# Designing a minibinder against a bacterial PIN domain-containing protein

The target, a bacterial PIN domain-containing protein: MTRFVIGADVALHLAQTKAVVPTMHQLLAPTLIRSQVLAELYARVQRGELDRKTAERQLDHLRALRLRLLGDRVLQGLAWKIADQLRWPDTFMAEYIALTQLQADAFVCMDAALARAVSGIVKLASVDDLMASAQPR

The starting binder: HMSKREEYLKKAKLLLKLAEEEGFSEELKDYAKFALKVIKEGDLETAAIVIYFKREEYKEELEKVENQ

All structures and binding outcomes here were computed, and none was measured in the lab.

Round 1. Assessed together, Glu27→Asp and Tyr31→Glu were predicted to fall far short of the running best, the starting design. On the binder's second helix, Glu27 had formed a salt bridge with target Arg68, while Tyr31 hydrogen-bonded to target Asp72 and packed against Val74 and Leu102. The variant had no reliable pose. Shortening one side chain may have hurt, as may swapping the other's ring for an acid near Asp72.

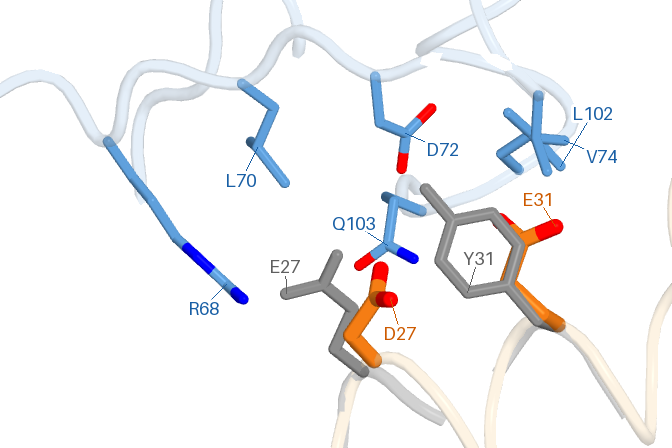
Tyr31→Glu and Glu27→Asp overlaid on the earlier pose near target Arg68, Asp72 and Val74, with old side chains gray, new ones orange and target residues blue. These views use one predicted model apiece and draw its polar contacts as dashes; the discussion ignores those that don't recur across predictions.

Round 2. For this binder, Glu26→Ile, Asp43→Gln, Ile49→Leu and Lys54→Arg hindered predicted binding. Loop residue Asp43 had paired with target Lys81. On the third helix, Ile49 had rested on target Gly77, and Lys54 had contacted Asp72 and Val74. Glu26 had no steady partner. The new pose was uncertain, and no single substitution could be blamed.

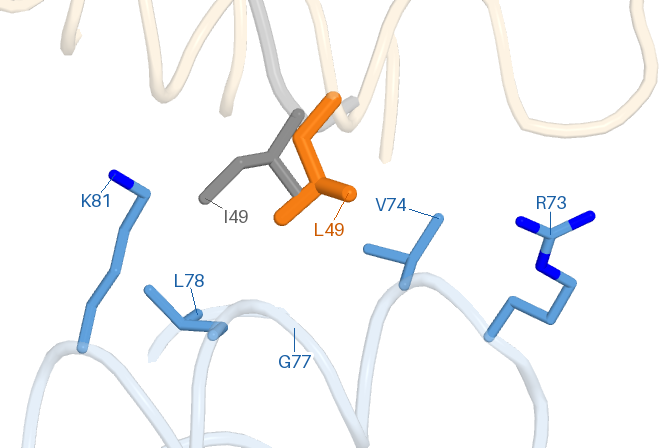
Ile49→Leu beside target Val74, Gly77 and Leu78.

Round 3. With Tyr31→Met and Lys54→His, predicted binding weakened sharply. The complex could not be modelled confidently. Methionine lacks tyrosine's hydroxyl and histidine is usually uncharged, so the pair probably removed both the hydrogen bond and the salt bridge to target Asp72.

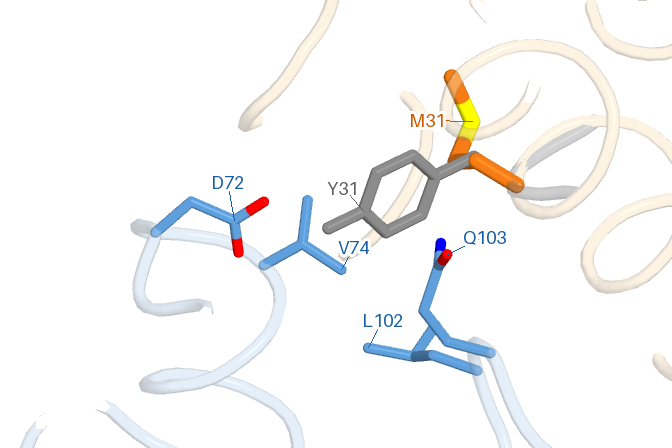
Tyr31→Met overlaid on the earlier pose near target Asp72, Val74 and Leu102.

Round 4. In the Lys10→Ile and Phe34→Trp variant, interaction with the target was predicted to be disfavoured. Lys10, on the first helix, had made no steady contact, but Phe34, on the second, had nestled against target Leu78, Gln101 and Leu102. No dependable pose emerged. The larger ring may have fitted poorly, though it was not tested alone.

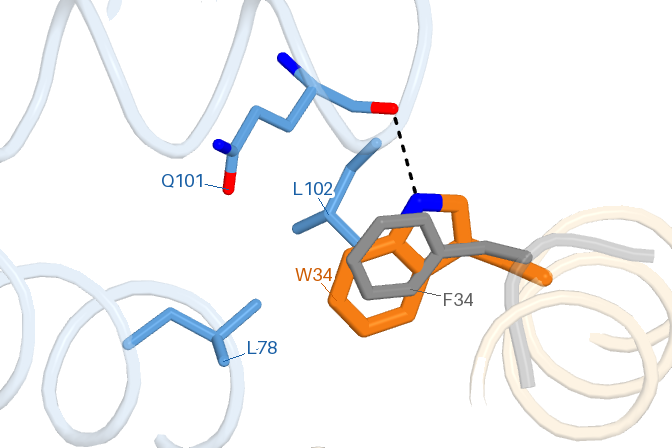
Phe34→Trp beside target Leu78, Gln101 and Leu102.

Round 5. Incorporating Asp30→Asn boosted predicted affinity, giving a new running best. This second-helix position traded a salt bridge with target Arg3 for a hydrogen bond and packing with Gln103. Binder Glu27 also gained packing and a backbone hydrogen bond there. A neutral amide, able to donate as well as accept hydrogen bonds, apparently suited this spot better than an acid.

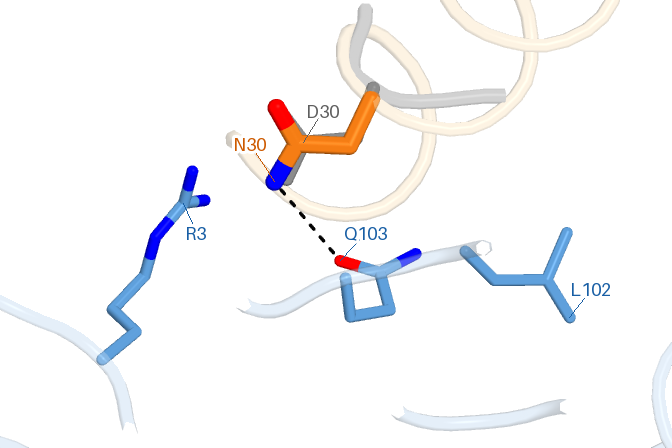
Asp30→Asn near target Arg3 and Gln103.

Round 6. Assessed next, Asn30→His was predicted to perform much like the running best. Histidine lost the hydrogen bond to target Gln103 but packed against both Gln103 and Arg3, suggesting that the bond itself was replaceable. Asn30 stayed.

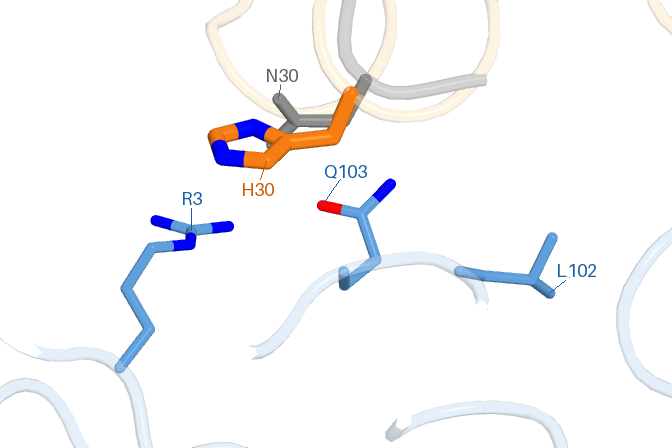
Asn30→His near target Arg3 and Gln103.

Round 7. For this binder, Glu26→Trp, Tyr31→Trp, Asp43→Trp and Glu45→Gln severely hindered predicted binding. Glu26 and Asp43 had only grazed target Arg3 and Lys81, respectively, while Glu45, on the third helix, had formed a salt bridge with Lys81. The variant could not be placed reliably. Added bulk, lost charge and the loss of Tyr31's hydroxyl were all plausible causes.

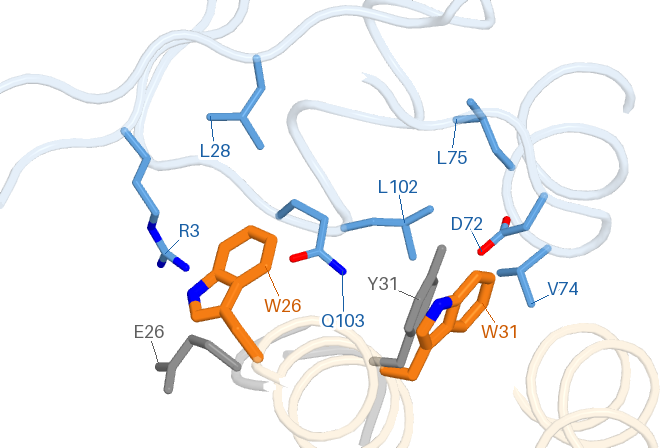
Tyr31→Trp and Glu26→Trp overlaid on the earlier pose near target Arg3, Asp72, Val74 and Leu102.

Round 8. With Asn30→Asp and Ile49→Val, modelled binding weakened greatly. The pose became uncertain. Restoring the acid undid round 5's gain and presumably the hydrogen bond to target Gln103, while the shorter valine may have reached less well toward Gly77.

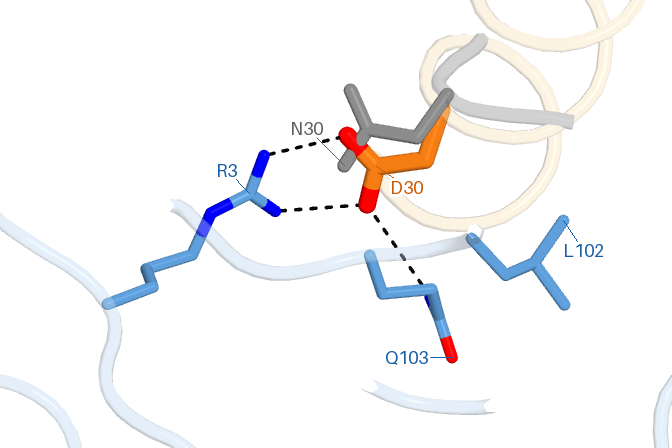
Asn30→Asp near target Arg3 and Gln103.

Round 9. In the Phe53→Leu variant, the predicted interaction was disfavoured. Leucine, on the third helix, still touched target Arg73 and Val74, as phenylalanine had. A flat aromatic ring probably covered them better, and such rings often sit well against arginine.

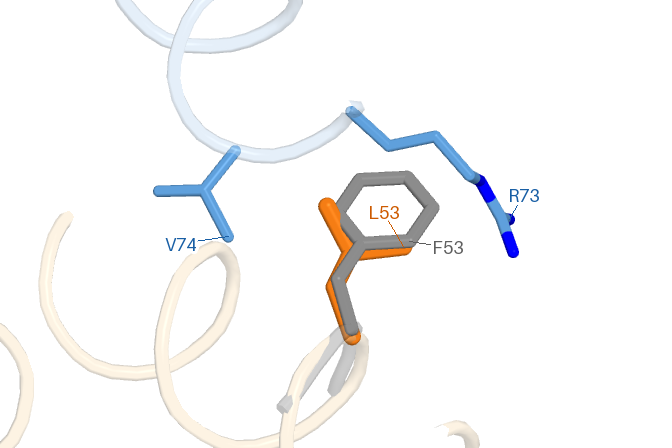
Phe53→Leu beside target Arg73 and Val74.

Round 10. Incorporating Tyr31→Lys and Glu56→Lys cut predicted affinity drastically. No trustworthy pose remained. Lysine at 31 might have paired with target Asp72, but offered no ring for Val74 and Leu102. Third-helix Glu56 had formed a salt bridge with target Arg73, so reversing its charge may have added repulsion.

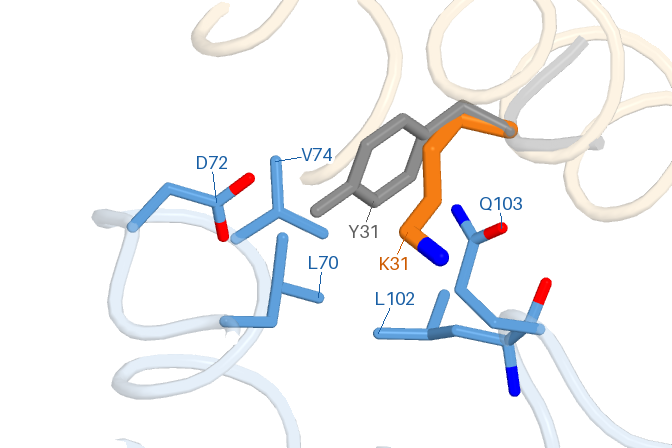
Tyr31→Lys overlaid on the earlier pose near target Asp72, Val74 and Leu102.

Round 11. Assessed as a pair, Glu45→Trp and Phe53→Ile underperformed the running best in the prediction. Trp45 lay against target Lys81 without the former salt bridge, and Ile53 kept contact with Arg73 and Val74. The result fitted round 9's hint that position 53 preferred a ring, although Trp45 could also have contributed.

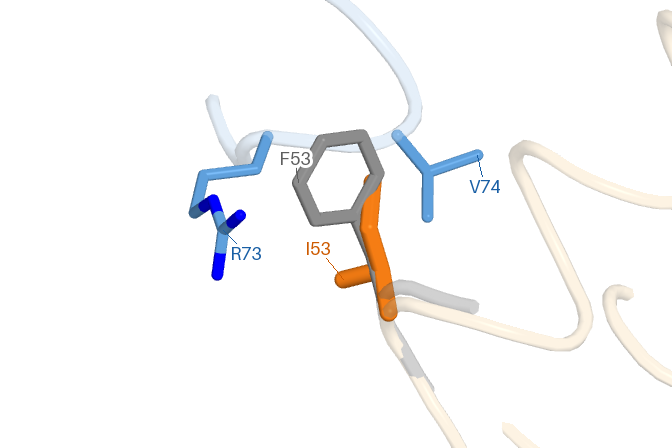
Phe53→Ile beside target Arg73 and Val74.

Round 12. For this binder, Glu22→Leu and Thr46→Ala helped predicted binding, and both were carried forward. Position 22, on the first helix, had no steady contact either way. On the third helix, Thr46 had only brushed target Leu78 and Lys81, whereas Ala46 packed against Lys81. Binder Ile49 gained contact with Val74 and Leu78, while Glu45 exchanged its Lys81 salt bridge for packing. Small, helix-friendly alanine may have let the helix settle closer, though its effect was not isolated.

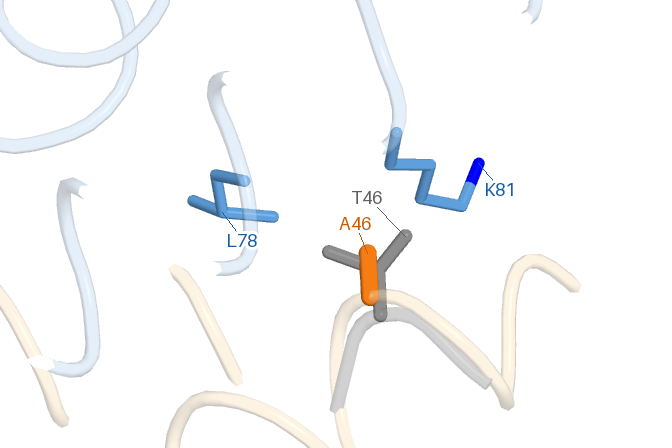
Thr46→Ala beside target Leu78 and Lys81.

Round 13. With Phe34→Leu and Glu45→Met, predicted binding weakened steeply. There was no convincing pose. Leucine may have underfilled the space against target Leu78, Gln101 and Leu102, and methionine removed a negative charge beside Lys81.

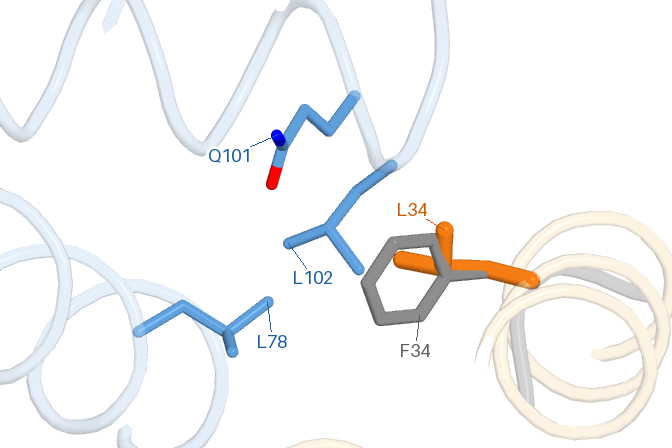
Phe34→Leu overlaid on the earlier pose near target Leu78, Gln101 and Leu102.

Round 14. In the Tyr31→Asn and Phe34→Tyr variant, the modelled interaction was strongly disfavoured. The binder's placement was again unreliable. Asparagine was probably too small to span target Asp72, Val74 and Leu102, while Tyr34 brought a hydroxyl to a largely nonpolar patch.

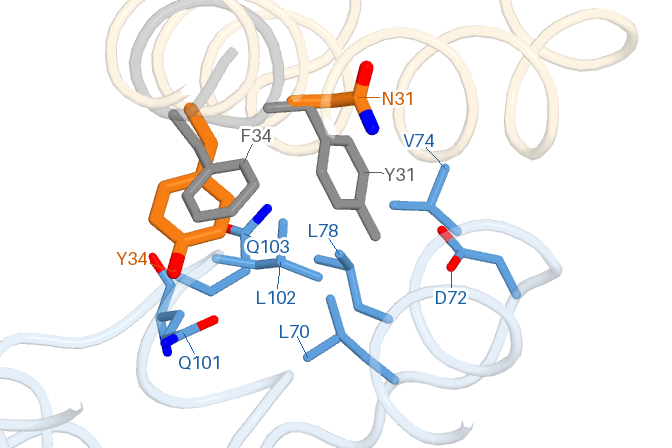
Phe34→Tyr and Tyr31→Asn overlaid on the earlier pose near target Asp72, Val74, Leu78 and Leu102.

Round 15. Incorporating His1→Gly, Lys29→Ala, Ile51→Val and Arg55→His raised predicted affinity, and all four joined the running best. Position 1 lay at the binder's N-terminus, 29 on the second helix, and 51 and 55 on the third. None steadily touched the target before or after, so contacts did not explain the gain.

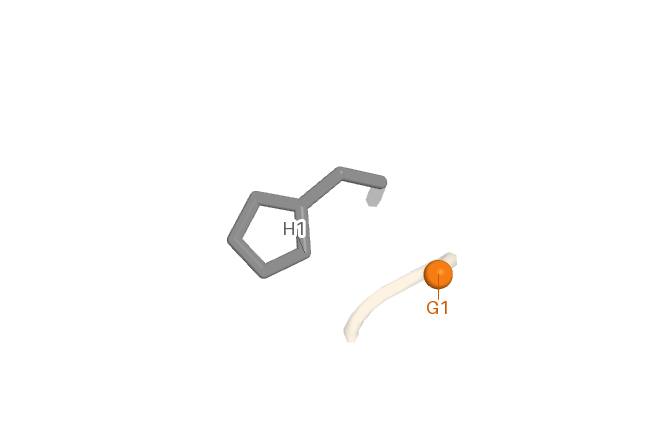
His1→Gly, with no target residue close enough to draw.

Round 16. Assessed alone, Ile49→Arg was predicted to trail the running best by a wide margin. Isoleucine had packed against target Val74, Gly77 and Leu78, and the variant lacked a credible pose. A long, charged side chain likely suited neither this hydrophobic surface nor the nearby target Lys81.

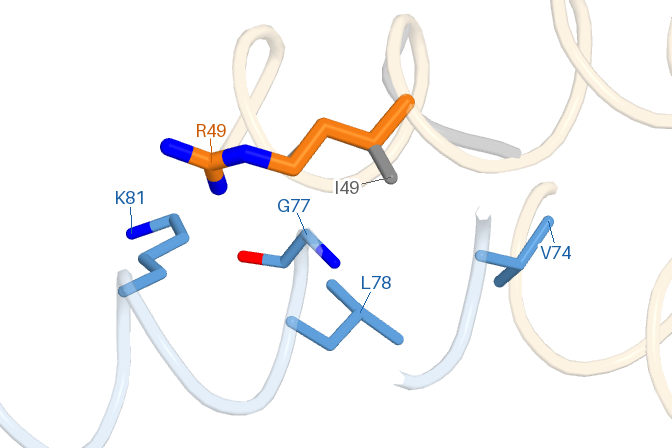
Ile49→Arg overlaid on the earlier pose near target Val74, Gly77, Leu78 and Lys81.

Round 17. For this binder, Phe34→Glu greatly hindered predicted binding. No clear pose survived. This lone substitution removed the ring that had covered target Leu78, Gln101 and Leu102, and probably put a charge where shedding water would be costly.

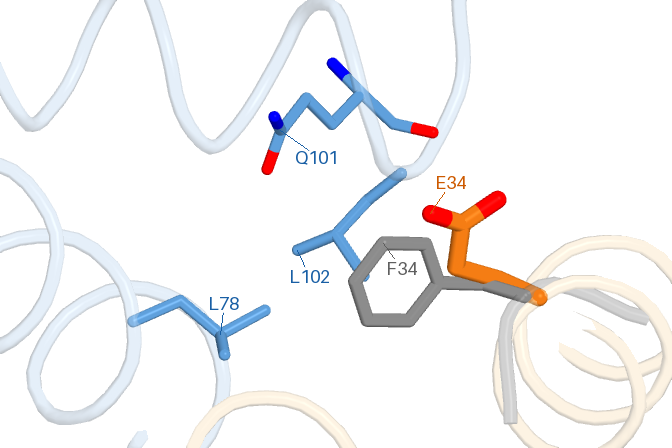
Phe34→Glu overlaid on the earlier pose near target Leu78, Gln101 and Leu102.

Round 18. With Phe34→Trp and Glu45→Leu, computed binding weakened dramatically. Yet Trp34 kept phenylalanine's partners and added a hydrogen bond to the backbone of target Gln101, while Leu45 still packed against Lys81. The contacts offered no explanation, though ring size or the lost charge may have mattered.

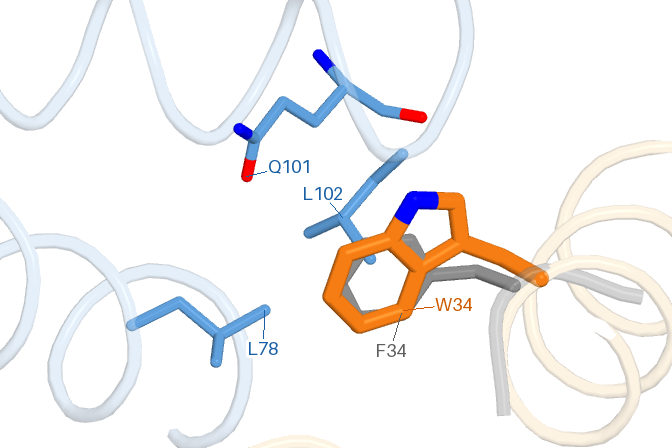
Phe34→Trp beside target Leu78, Gln101 and Leu102.

Round 19. In the Leu9→Glu and Ser25→Asn variant, interaction with the target was predicted to be favoured, and both substitutions were kept. Neither position 9, on the first helix, nor 25, in the following loop, made steady target contact before or after. Any benefit was presumably indirect.

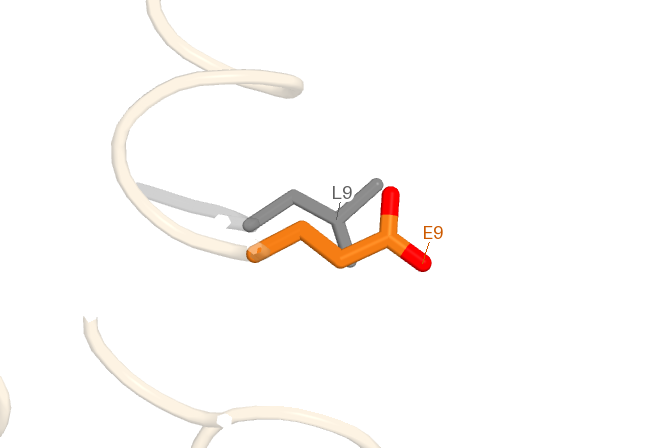
Leu9→Glu, with no target residue close enough to draw.

The overall best design combined the substitutions from rounds 5, 12, 15 and 19. It had a confidently modelled interface and was predicted to bind far better than the start.

Its sequence: GMSKREEYEKKAKLLLKLAEELGFNEELANYAKFALKVIKEGDLEAAAIVVYFKHEEYKEELEKVENQ

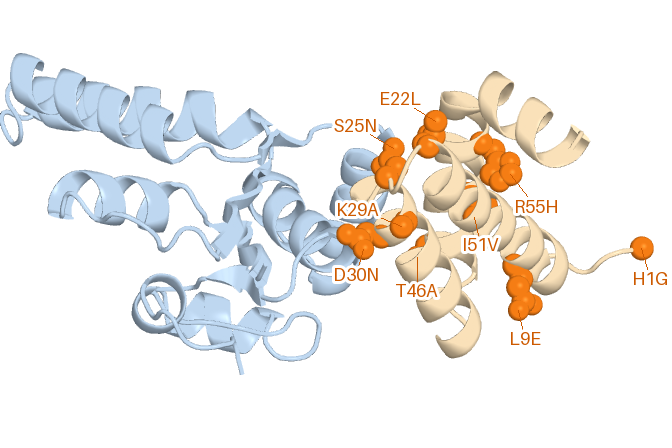
The final complex, with the target pale blue, the binder pale orange and side chains that differ from the start as orange spheres.

The predictions favoured a hydrophobic centre built on the binder's second and third helices. Tyr31 covered target Val74 and Leu102 while hydrogen-bonding to Asp72, Phe34 lay against Leu78, Gln101 and Leu102, Ile49 spanned Val74, Gly77 and Leu78, and Phe53 rested on Arg73 and Val74. Every variant that altered one of these binder residues fared worse, although Tyr31 was never changed alone.

Around that centre, the favoured design matched the target's charges. Binder Glu26 paired with target Arg3, Glu27 with Arg68, Asp43 with Lys81, Lys54 with Asp72 and Glu56 with Arg73, though none of these pairs was tested in isolation. Binder Glu45 and a small Ala46 packed against Lys81. At position 30, facing target Gln103, the predictions preferred neutral asparagine or histidine to aspartate.

The clearest things to avoid, by these predictions, were glutamate at 34, arginine at 49 and leucine in place of the ring at 53. Even a larger ring at 34 appeared only in weaker variants. The favoured binder kept its aromatic and hydrophobic anchors and took its gains from the edges of the interface and beyond.